Designing a minibinder for phosphoribosylformylglycinamidine synthase I

A cysteine, of the kind this enzyme family uses to release ammonia from glutamine, lies in the site studied here. The target is phosphoribosylformylglycinamidine synthase I from Alphaproteobacteria, and the binder has 64 residues. Every structure below, and every gain, loss or tie, is computed rather than measured.

Target sequence: MAAHSPVMREVRAAAERGVPILGVCNGFQILVEAHLLPGALLRNAALKFSCKRVTLKVETSNSPFLRRYNAGEQIVIPSAHGEGNYFAAPDVVKQLEDDDRVAFRYAHSHNGSVKDIAGILSANRRVLGMMPHPEDAIEELTGGTDGKRLFESIVEAVAQ

Starting binder: MTLEEFVARHARFFRELGVRSVEVDPDDDAALRLRRDDDTVIDIYPLPSPPEGDDFIIVFRPPR

Computed backbone of the complex, before any changes:
Amino acid sequence: MAAHSPVMREVRAAAERGVPILGVCNGFQILVEAHLLPGALLRNAALKFSCKRVTLKVETSNSPFLRRYNAGEQIVIPSAHGEGNYFAAPDVVKQLEDDDRVAFRYAHSHNGSVKDIAGILSANRRVLGMMPHPEDAIEELTGGTDGKRLFESIVEAVAQ
Amino acid sequence: MTLEEFVARHARFFRELGVRSVEVDPDDDAALRLRRDDDTVIDIYPLPSPPEGDDFIIVFRPPR
């Protein structure tokens, strides 16, 4: 699905109406390519299947996606081996930081992402792009539950 | 990965979201439409990606 596909027309229309949107890993890259989020990601070449866990710092709870988290909290989320790294021009990074739009950072330097950014919010805070896979952290027995709160936050917010 | 395989792989995740039904979007055969017990609608757009194709965009639509 490319950034200009018919699917992305529907996603853009939803974003314009303020409908919350989550892009995970390659989905984050597509949201960036569609200009729903700023910056760029370098995609890795095809990889052997491998998973690892990363520790993220939650930088803000000010989003429908993040209300069940505390700013400063560290969480553990599965990440694909060799995932792309985020970068943006210095003035874009400064704007993201000044506007409190960095959602997650890697707690330890990872993949070379600028300022360790692992996830960002749109200006209206209703589009979230992130590299780690929160959908894989919903059960204690398989990945822990640190990603579950993201989905609980957003389904509560839209159900109101 | 087929939409059926995607659904099977993510069945636990959908249960944790309170999803009562999953269907192929009648207007877009590349999308899944999930309906929750509270009538909110979640549209999922699986993305082709190596190696497993687990990446996606999710749209969280409020109840009407």

In the starting model, the binder's fourth strand uses Phe56, Ile58 and Phe60 to make backbone hydrogen bonds with target Val24, Leu22 and Pro20. Binder Asp55 rests against that cysteine, Cys25, and the binder's first helix lies across target Glu135, Ile138, Glu139 and Phe151. Each step mutates the incumbent, the best binder so far, and its mutations are kept only if they improve on it.

1. Problem: True or false: the D29P variant is predicted to outperform the starting binder. Solution: True, by a large margin, and it becomes the incumbent. Neither aspartate nor proline at this loop position steadily touches the target. The binder's helix changes its contacts, however: Phe6 now meets target Glu135, and His10 meets target Ile138 and hydrogen-bonds to Glu139, while binder Arg12, Phe13 and Glu16 each give up a contact. Proline may act indirectly by stiffening the loop.

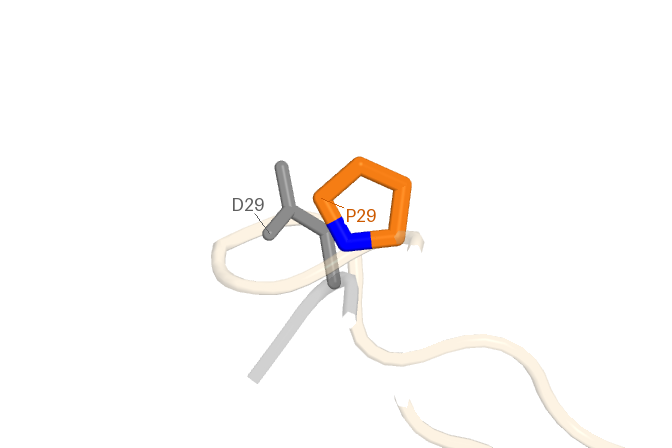
D29P, with the old binder laid onto the new pose and no target residue near enough to draw; close-ups show old side chains in gray, new ones in orange and target residues in blue. Here and below, any dashes link polar atoms that lie close in one sampled model; the text follows the consensus of the predictions, so the two can differ.

2. Problem: Is D54A likely to strengthen binding? Solution: No, it is predicted to be neutral, so the incumbent stays. On the binder's fourth strand, aspartate and alanine alike only graze target His133 and Glu135, suggesting that the charge contributes little.

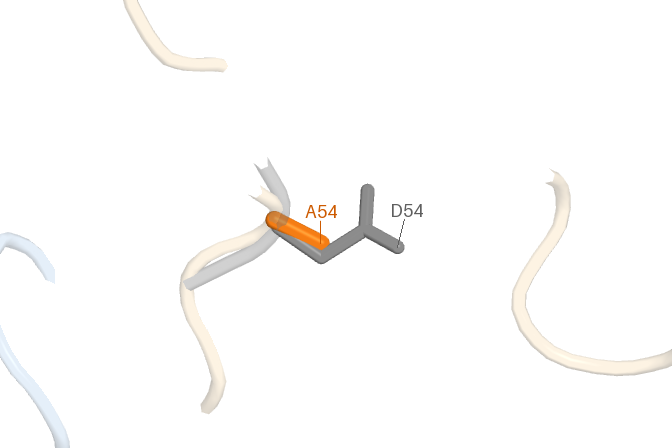
D54A, with no target residue near enough to draw.

3. Problem: Is the L47Y+D55E version expected to be a better binder than the incumbent? Solution: No, a poorer one. Tyr47, on the third strand, touches target Ile30 as leucine does. Glu55 hydrogen-bonds to target Asn26 but loses Cys25, and binder His10 loses target Glu139. The longer acid may fit less neatly, though either mutation could be responsible.

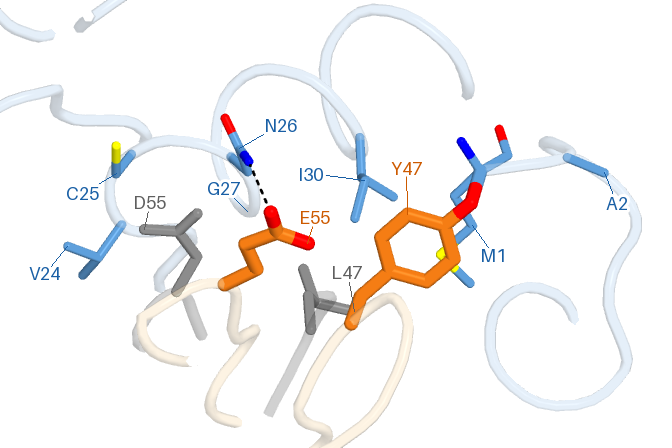
L47Y+D55E near target Cys25, Asn26 and Ile30.

4. Problem: Does F56Y+I57V weaken the modelled interaction? Solution: No, it tightens it, and both mutations are kept. Tyr56 preserves the backbone bond to target Val24 and the contact with Glu135. The smaller Val57 keeps target Val11 and Gly27 but gives up Met8 and Ile30. Nearby, binder Asp55 gains hydrogen bonds to target His133 and the Asn26 backbone, so the pair may let the strand settle better.

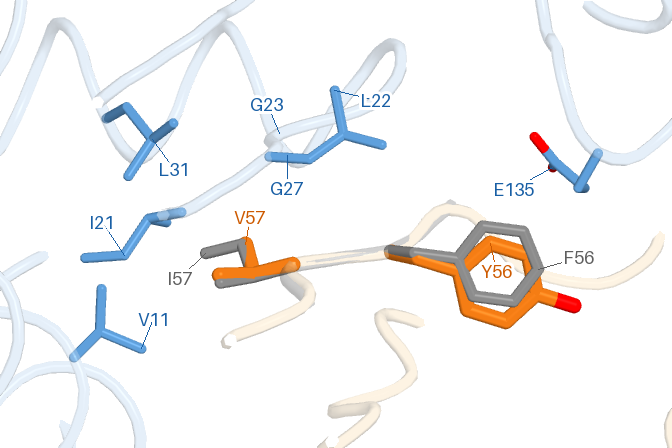
F56Y+I57V near target Val11, Gly27 and Glu135.

5. Problem: True or false: P50D+G53M+V59E would beat the incumbent in the predictions. Solution: False, it would underperform. Loop position 50 has no steady contact either way, and Met53 merely brushes target Cys25. Val59 rests on target Ile21, whereas Glu59 lies against Ala14 and Glu10. Trading a hydrophobic contact for neighboring negative charges is a plausible cost. Binder Asp55 also loses its bond to target His133.

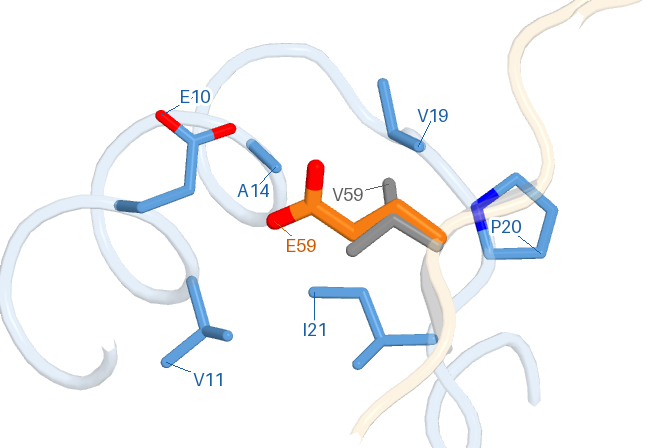
V59E near target Glu10, Ala14 and Ile21.

6. Problem: Is R36I+I58V likely to strengthen binding? Solution: No, it probably weakens it greatly. On the second strand, Arg36 lies against target Val155, which isoleucine scarcely reaches. Val58 keeps the backbone bond to target Leu22 but no longer packs against it. Both shorter side chains may leave gaps. The binder's helix also slips back toward its starting arrangement, trading Phe6 and His10 contacts for an Arg12 salt bridge to target Glu139.

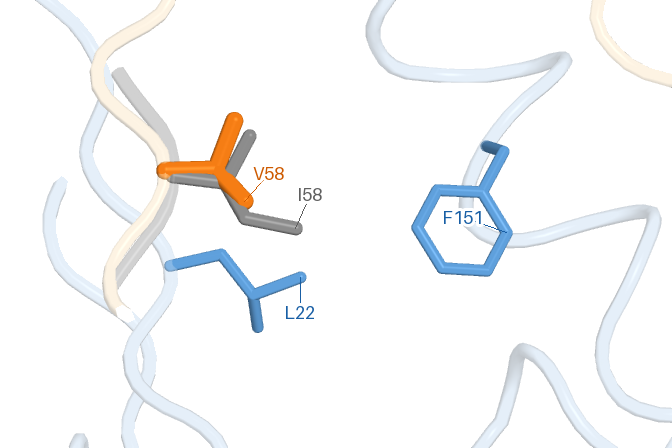
I58V near target Leu22 and Phe151.

7. Problem: Does P51S+V59E make a better binder than the incumbent, as modelled? Solution: No, a poorer one. Loop position 51 makes no steady contact before or after. Glu59 again leaves target Ile21 and sits near Glu10, and the binder's helix slips back. With V59E shared by two setbacks, charge repulsion becomes a stronger suspect.

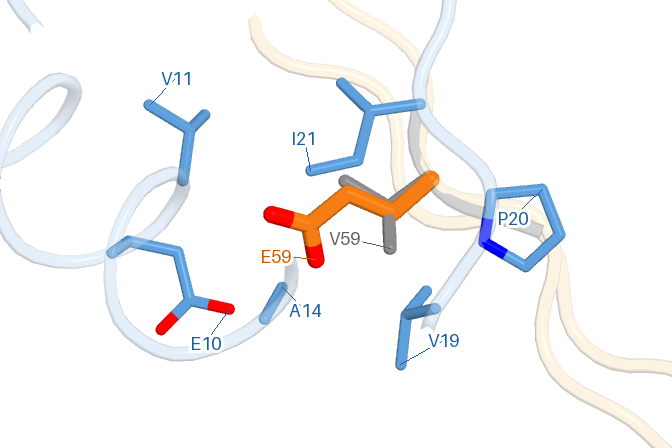
V59E beside target Glu10, Ala14 and Ile21.

8. Problem: Does R36P+L47W+E52K weaken the predicted interaction? Solution: Yes, severely. In the incumbent, these strand residues touch target Val155, Ile30 and His81, respectively. The variant cannot be placed reliably, so its contacts offer no explanation. Proline can disrupt a strand, but added bulk or the reversed charge could matter too.

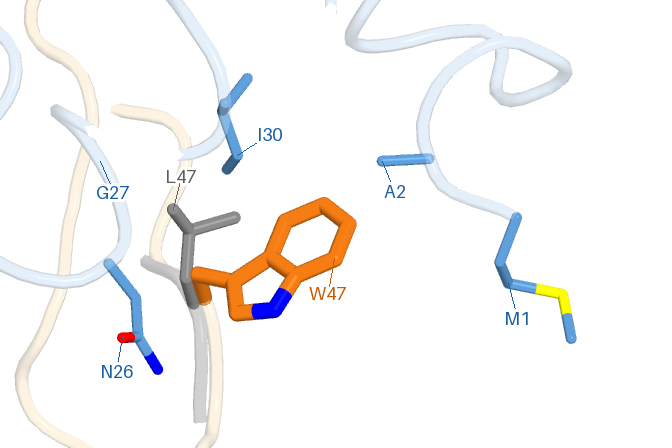
L47W near target Asn26, Gly27 and Ile30.

9. Problem: True or false: H10F is expected to outperform the incumbent. Solution: False, it falls far behind. In the binder's helix, His10 touches target Ile138 and hydrogen-bonds to Glu139. Phenylalanine cannot make that bond and meets target Glu135 instead. New salt bridges from binder Arg9 and Arg12 do not compensate. This lone mutation suggests that histidine's compact polar ring helps position the helix.

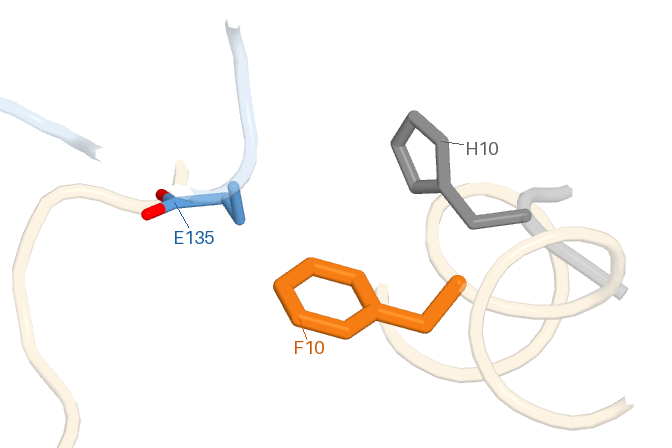
H10F near target Glu135, with the old binder laid onto the new pose.

10. Problem: Is F13M+L17H+I58F likely to strengthen binding? Solution: No, a large loss is predicted. In the helix, Met13 keeps target Ile138 but loses Lys148 and Phe151, while His17 exchanges target Phe151 and Glu152 for Lys148. On the strand, Phe58 keeps target Leu22 and adds Val24, Glu135 and Phe151. Its ring may compete with the binder's helix for space, as Phe6 and His10 also lose contacts.

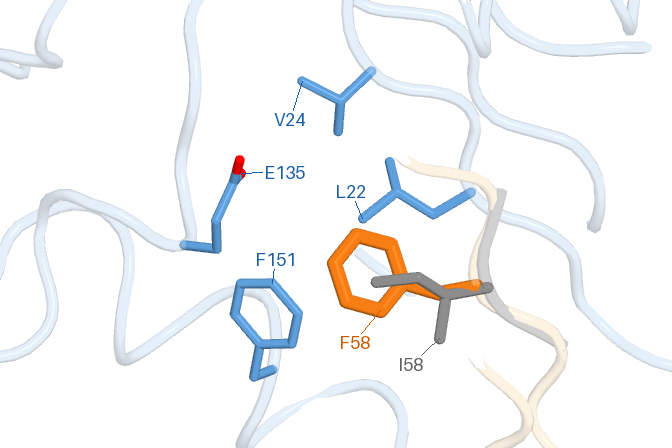
I58F near target Leu22, Val24, Glu135 and Phe151.

11. Problem: Is the F13V+V59A version expected to bind better than the incumbent? Solution: No, far worse. Val13 still touches target Ile138 and Phe151 but exchanges Lys148 for Glu135 as the binder's helix slips back. Ala59 only skims target Ile21, against which valine packs. Both mutations remove hydrophobic bulk, which probably loosens the fit.

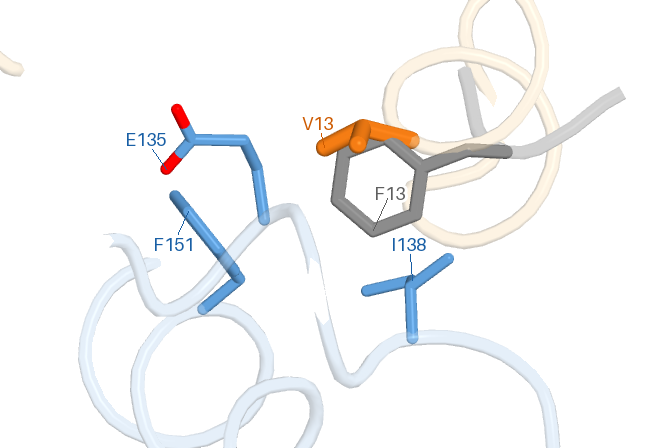
F13V near target Glu135, Ile138 and Phe151, with the old binder laid onto the new pose.

12. Problem: Does F6Y+R61F weaken the computed interaction? Solution: Yes, greatly. Phe61, at the end of the fourth strand, touches target Val19 and removes a positive charge near target Arg17, which looks helpful. Yet Tyr6 loses phenylalanine's contact with target Glu135, and binder His10 loses its hold too. The disturbed helix may outweigh any benefit.

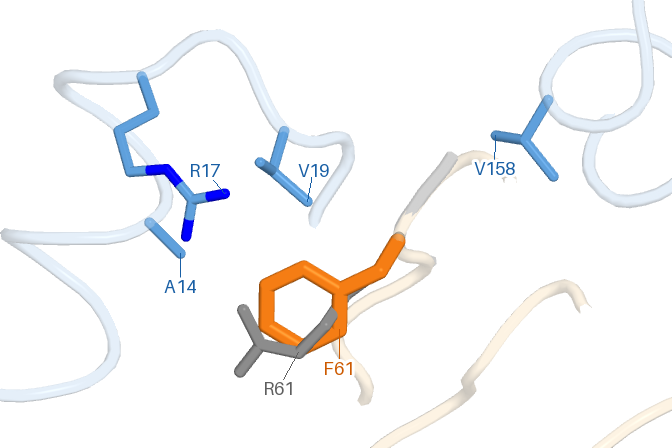
R61F near target Arg17 and Val19.

13. Problem: True or false: D38F+P48T is predicted to outperform the incumbent. Solution: False, it does far worse, and its placement on the target is uncertain. Asp38, in a loop, hardly touches target Ala159, and Pro48, on the third strand, has no steady contact. The contacts do not explain this loss; either residue may support the binder's own shape.

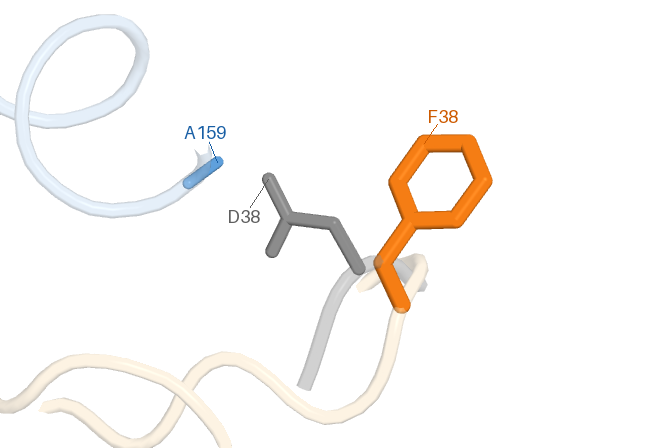
D38F near target Ala159.

14. Problem: Is F60M likely to strengthen binding? Solution: No, it probably weakens it sharply. Phe60 sits among target Pro20, Phe65, Ile154 and Val155. Methionine keeps the backbone bond and reaches target Val158 but loses Phe65 and Val155, and the binder's helix slips back. This hydrophobic pocket seems to prefer a broad, rigid ring.

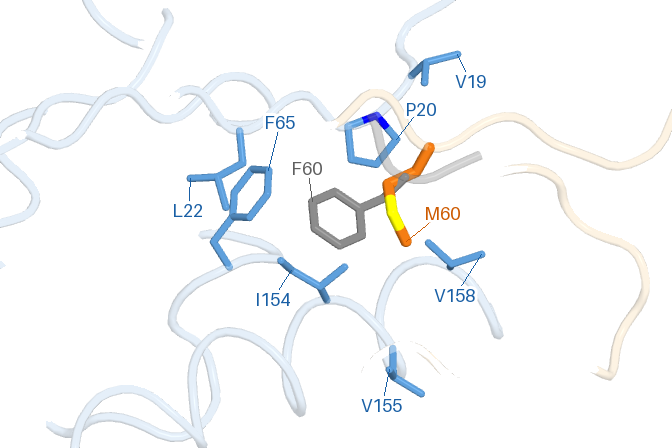
F60M among target Pro20, Phe65, Ile154, Val155 and Val158.

15. Problem: Is the E16D+T40S+L47I version predicted to be a better binder? Solution: Yes, and it becomes the incumbent. In the helix, Asp16 gives up the salt bridge to target Lys148. On the third strand, Ser40 retreats from target Val158 and Ala159, while Ile47 keeps Ile30 and adds Asn26. Binder Tyr45 gains target Glu10, and binder Phe60 gains target Phe151. Better packing may outweigh the losses, but no single mutation can take the credit.

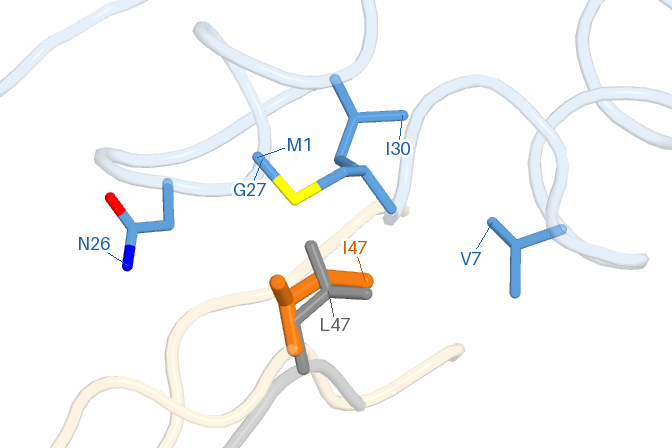
L47I near target Asn26 and Ile30.

16. Problem: Does P51S weaken the modelled interaction? Solution: No, it is essentially unaffected, and the incumbent stays. Unlike proline, Ser51 touches target His81 and hydrogen-bonds to its backbone. Binder Pro48 gains a backbone bond to target Asn26, but binder Ser49 loses its bond there, so the changes may cancel. This tie, though on a newer incumbent, points further toward V59E in step 7.

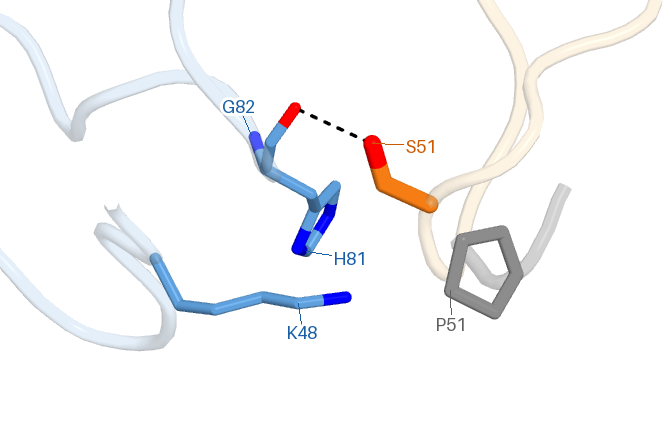
P51S near target His81 and Gly82.

17. Problem: True or false: I47L+P48I+R61I would outperform the incumbent in the predictions. Solution: False, it would badly underperform. Leu47 loses target Asn26 and Ile30, and position 48 goes from grazing Asn26 to no steady contact. Ile61 forfeits the salt bridge that Arg61 makes with target Glu10 in this incumbent, and the binder's helix slips back. Any of these losses could contribute.

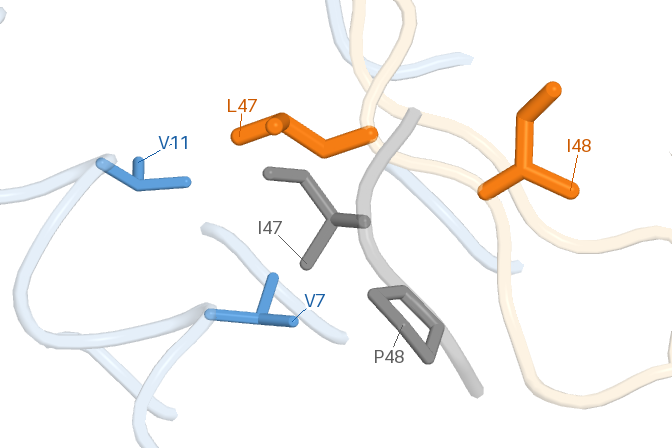
I47L+P48I near target Val7 and Val11, with the old binder laid onto the new pose.

18. Problem: Is F60L likely to strengthen binding? Solution: No, it probably weakens it. Leucine keeps target Pro20 and Ile154 and adds Val158, but loses the rings of Phe65 and Phe151. Binder Tyr56 gains a hydrogen bond to target Glu135, without making up the loss. As with methionine, hydrophobicity alone seems insufficient here.

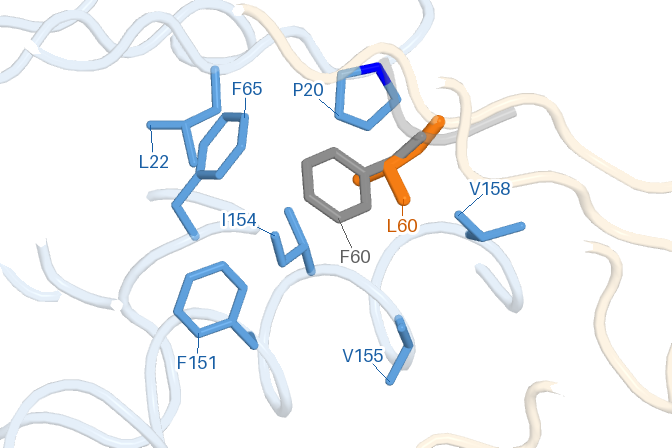
F60L among target Pro20, Phe65, Phe151, Ile154 and Val158.

19. Problem: Is the H10Y+F13E+V57I version expected to bind better than the incumbent? Solution: No, much worse. Tyr10, like phenylalanine earlier, trades target Ile138 and Glu139 for Glu135. Glu13 gives up its hydrophobic packing and hovers near target Glu135 and Glu139, both acidic. Ile57 adds target Val11, and binder Phe14 moves onto target Ile138 and Phe151. The helix mutations are the likelier cause, though neither is isolated.

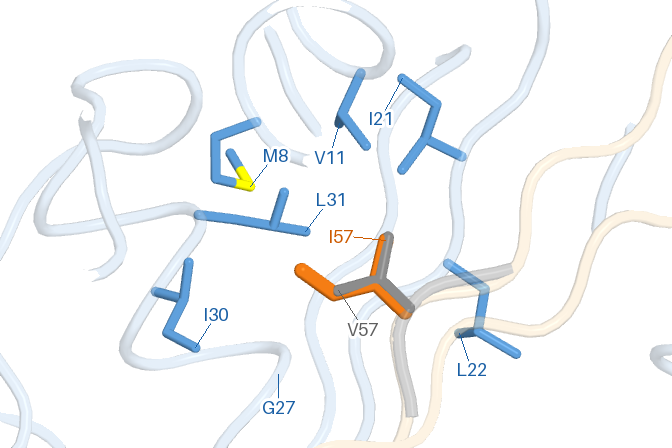
V57I near target Val11, Gly27 and Ile30.

The best design comes from step 15 and carries E16D+D29P+T40S+L47I+F56Y+I57V. It is predicted to bind far better than the starting binder, with a confidently modelled interface.

Final binder: MTLEEFVARHARFFRDLGVRSVEVDPDDPAALRLRRDDDSVIDIYPIPSPPEGDDYVIVFRPPR

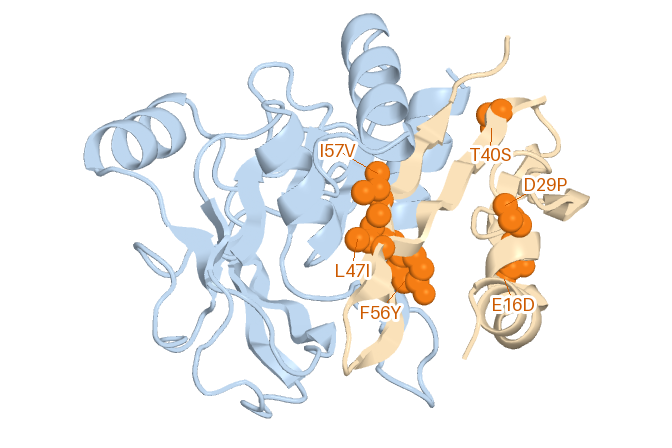
The final complex, with the target in pale blue, the binder in pale orange and side chains that differ from the start as orange spheres.

The predictions favor a binder strand paired with target Pro20, Leu22 and Val24. Along it, they favor phenylalanine at 60 for the aromatic pocket and mid-sized hydrophobic residues, Ile58 and Val59, against target Leu22 and Ile21. Binder Asp55 supplies hydrogen bonds to target Asn26 and His133, and binder Arg61 pairs with target Glu10. Tyr56, Val57 and Ile47 suit the design, although each arrives with other mutations.

In the binder's helix, the models favor histidine at 10 for target Glu139, with hydrophobic Phe6, Phe13 and Leu17 covering target Glu135, Ile138 and Phe151. Proline at 29 helps without touching the target. The predictions disfavor replacing the ring at 60 or putting phenylalanine at 10. Less certainly, they warn against acids at 13 or 59, smaller side chains at 13, 58 or 59, and replacing Arg36 or Pro48.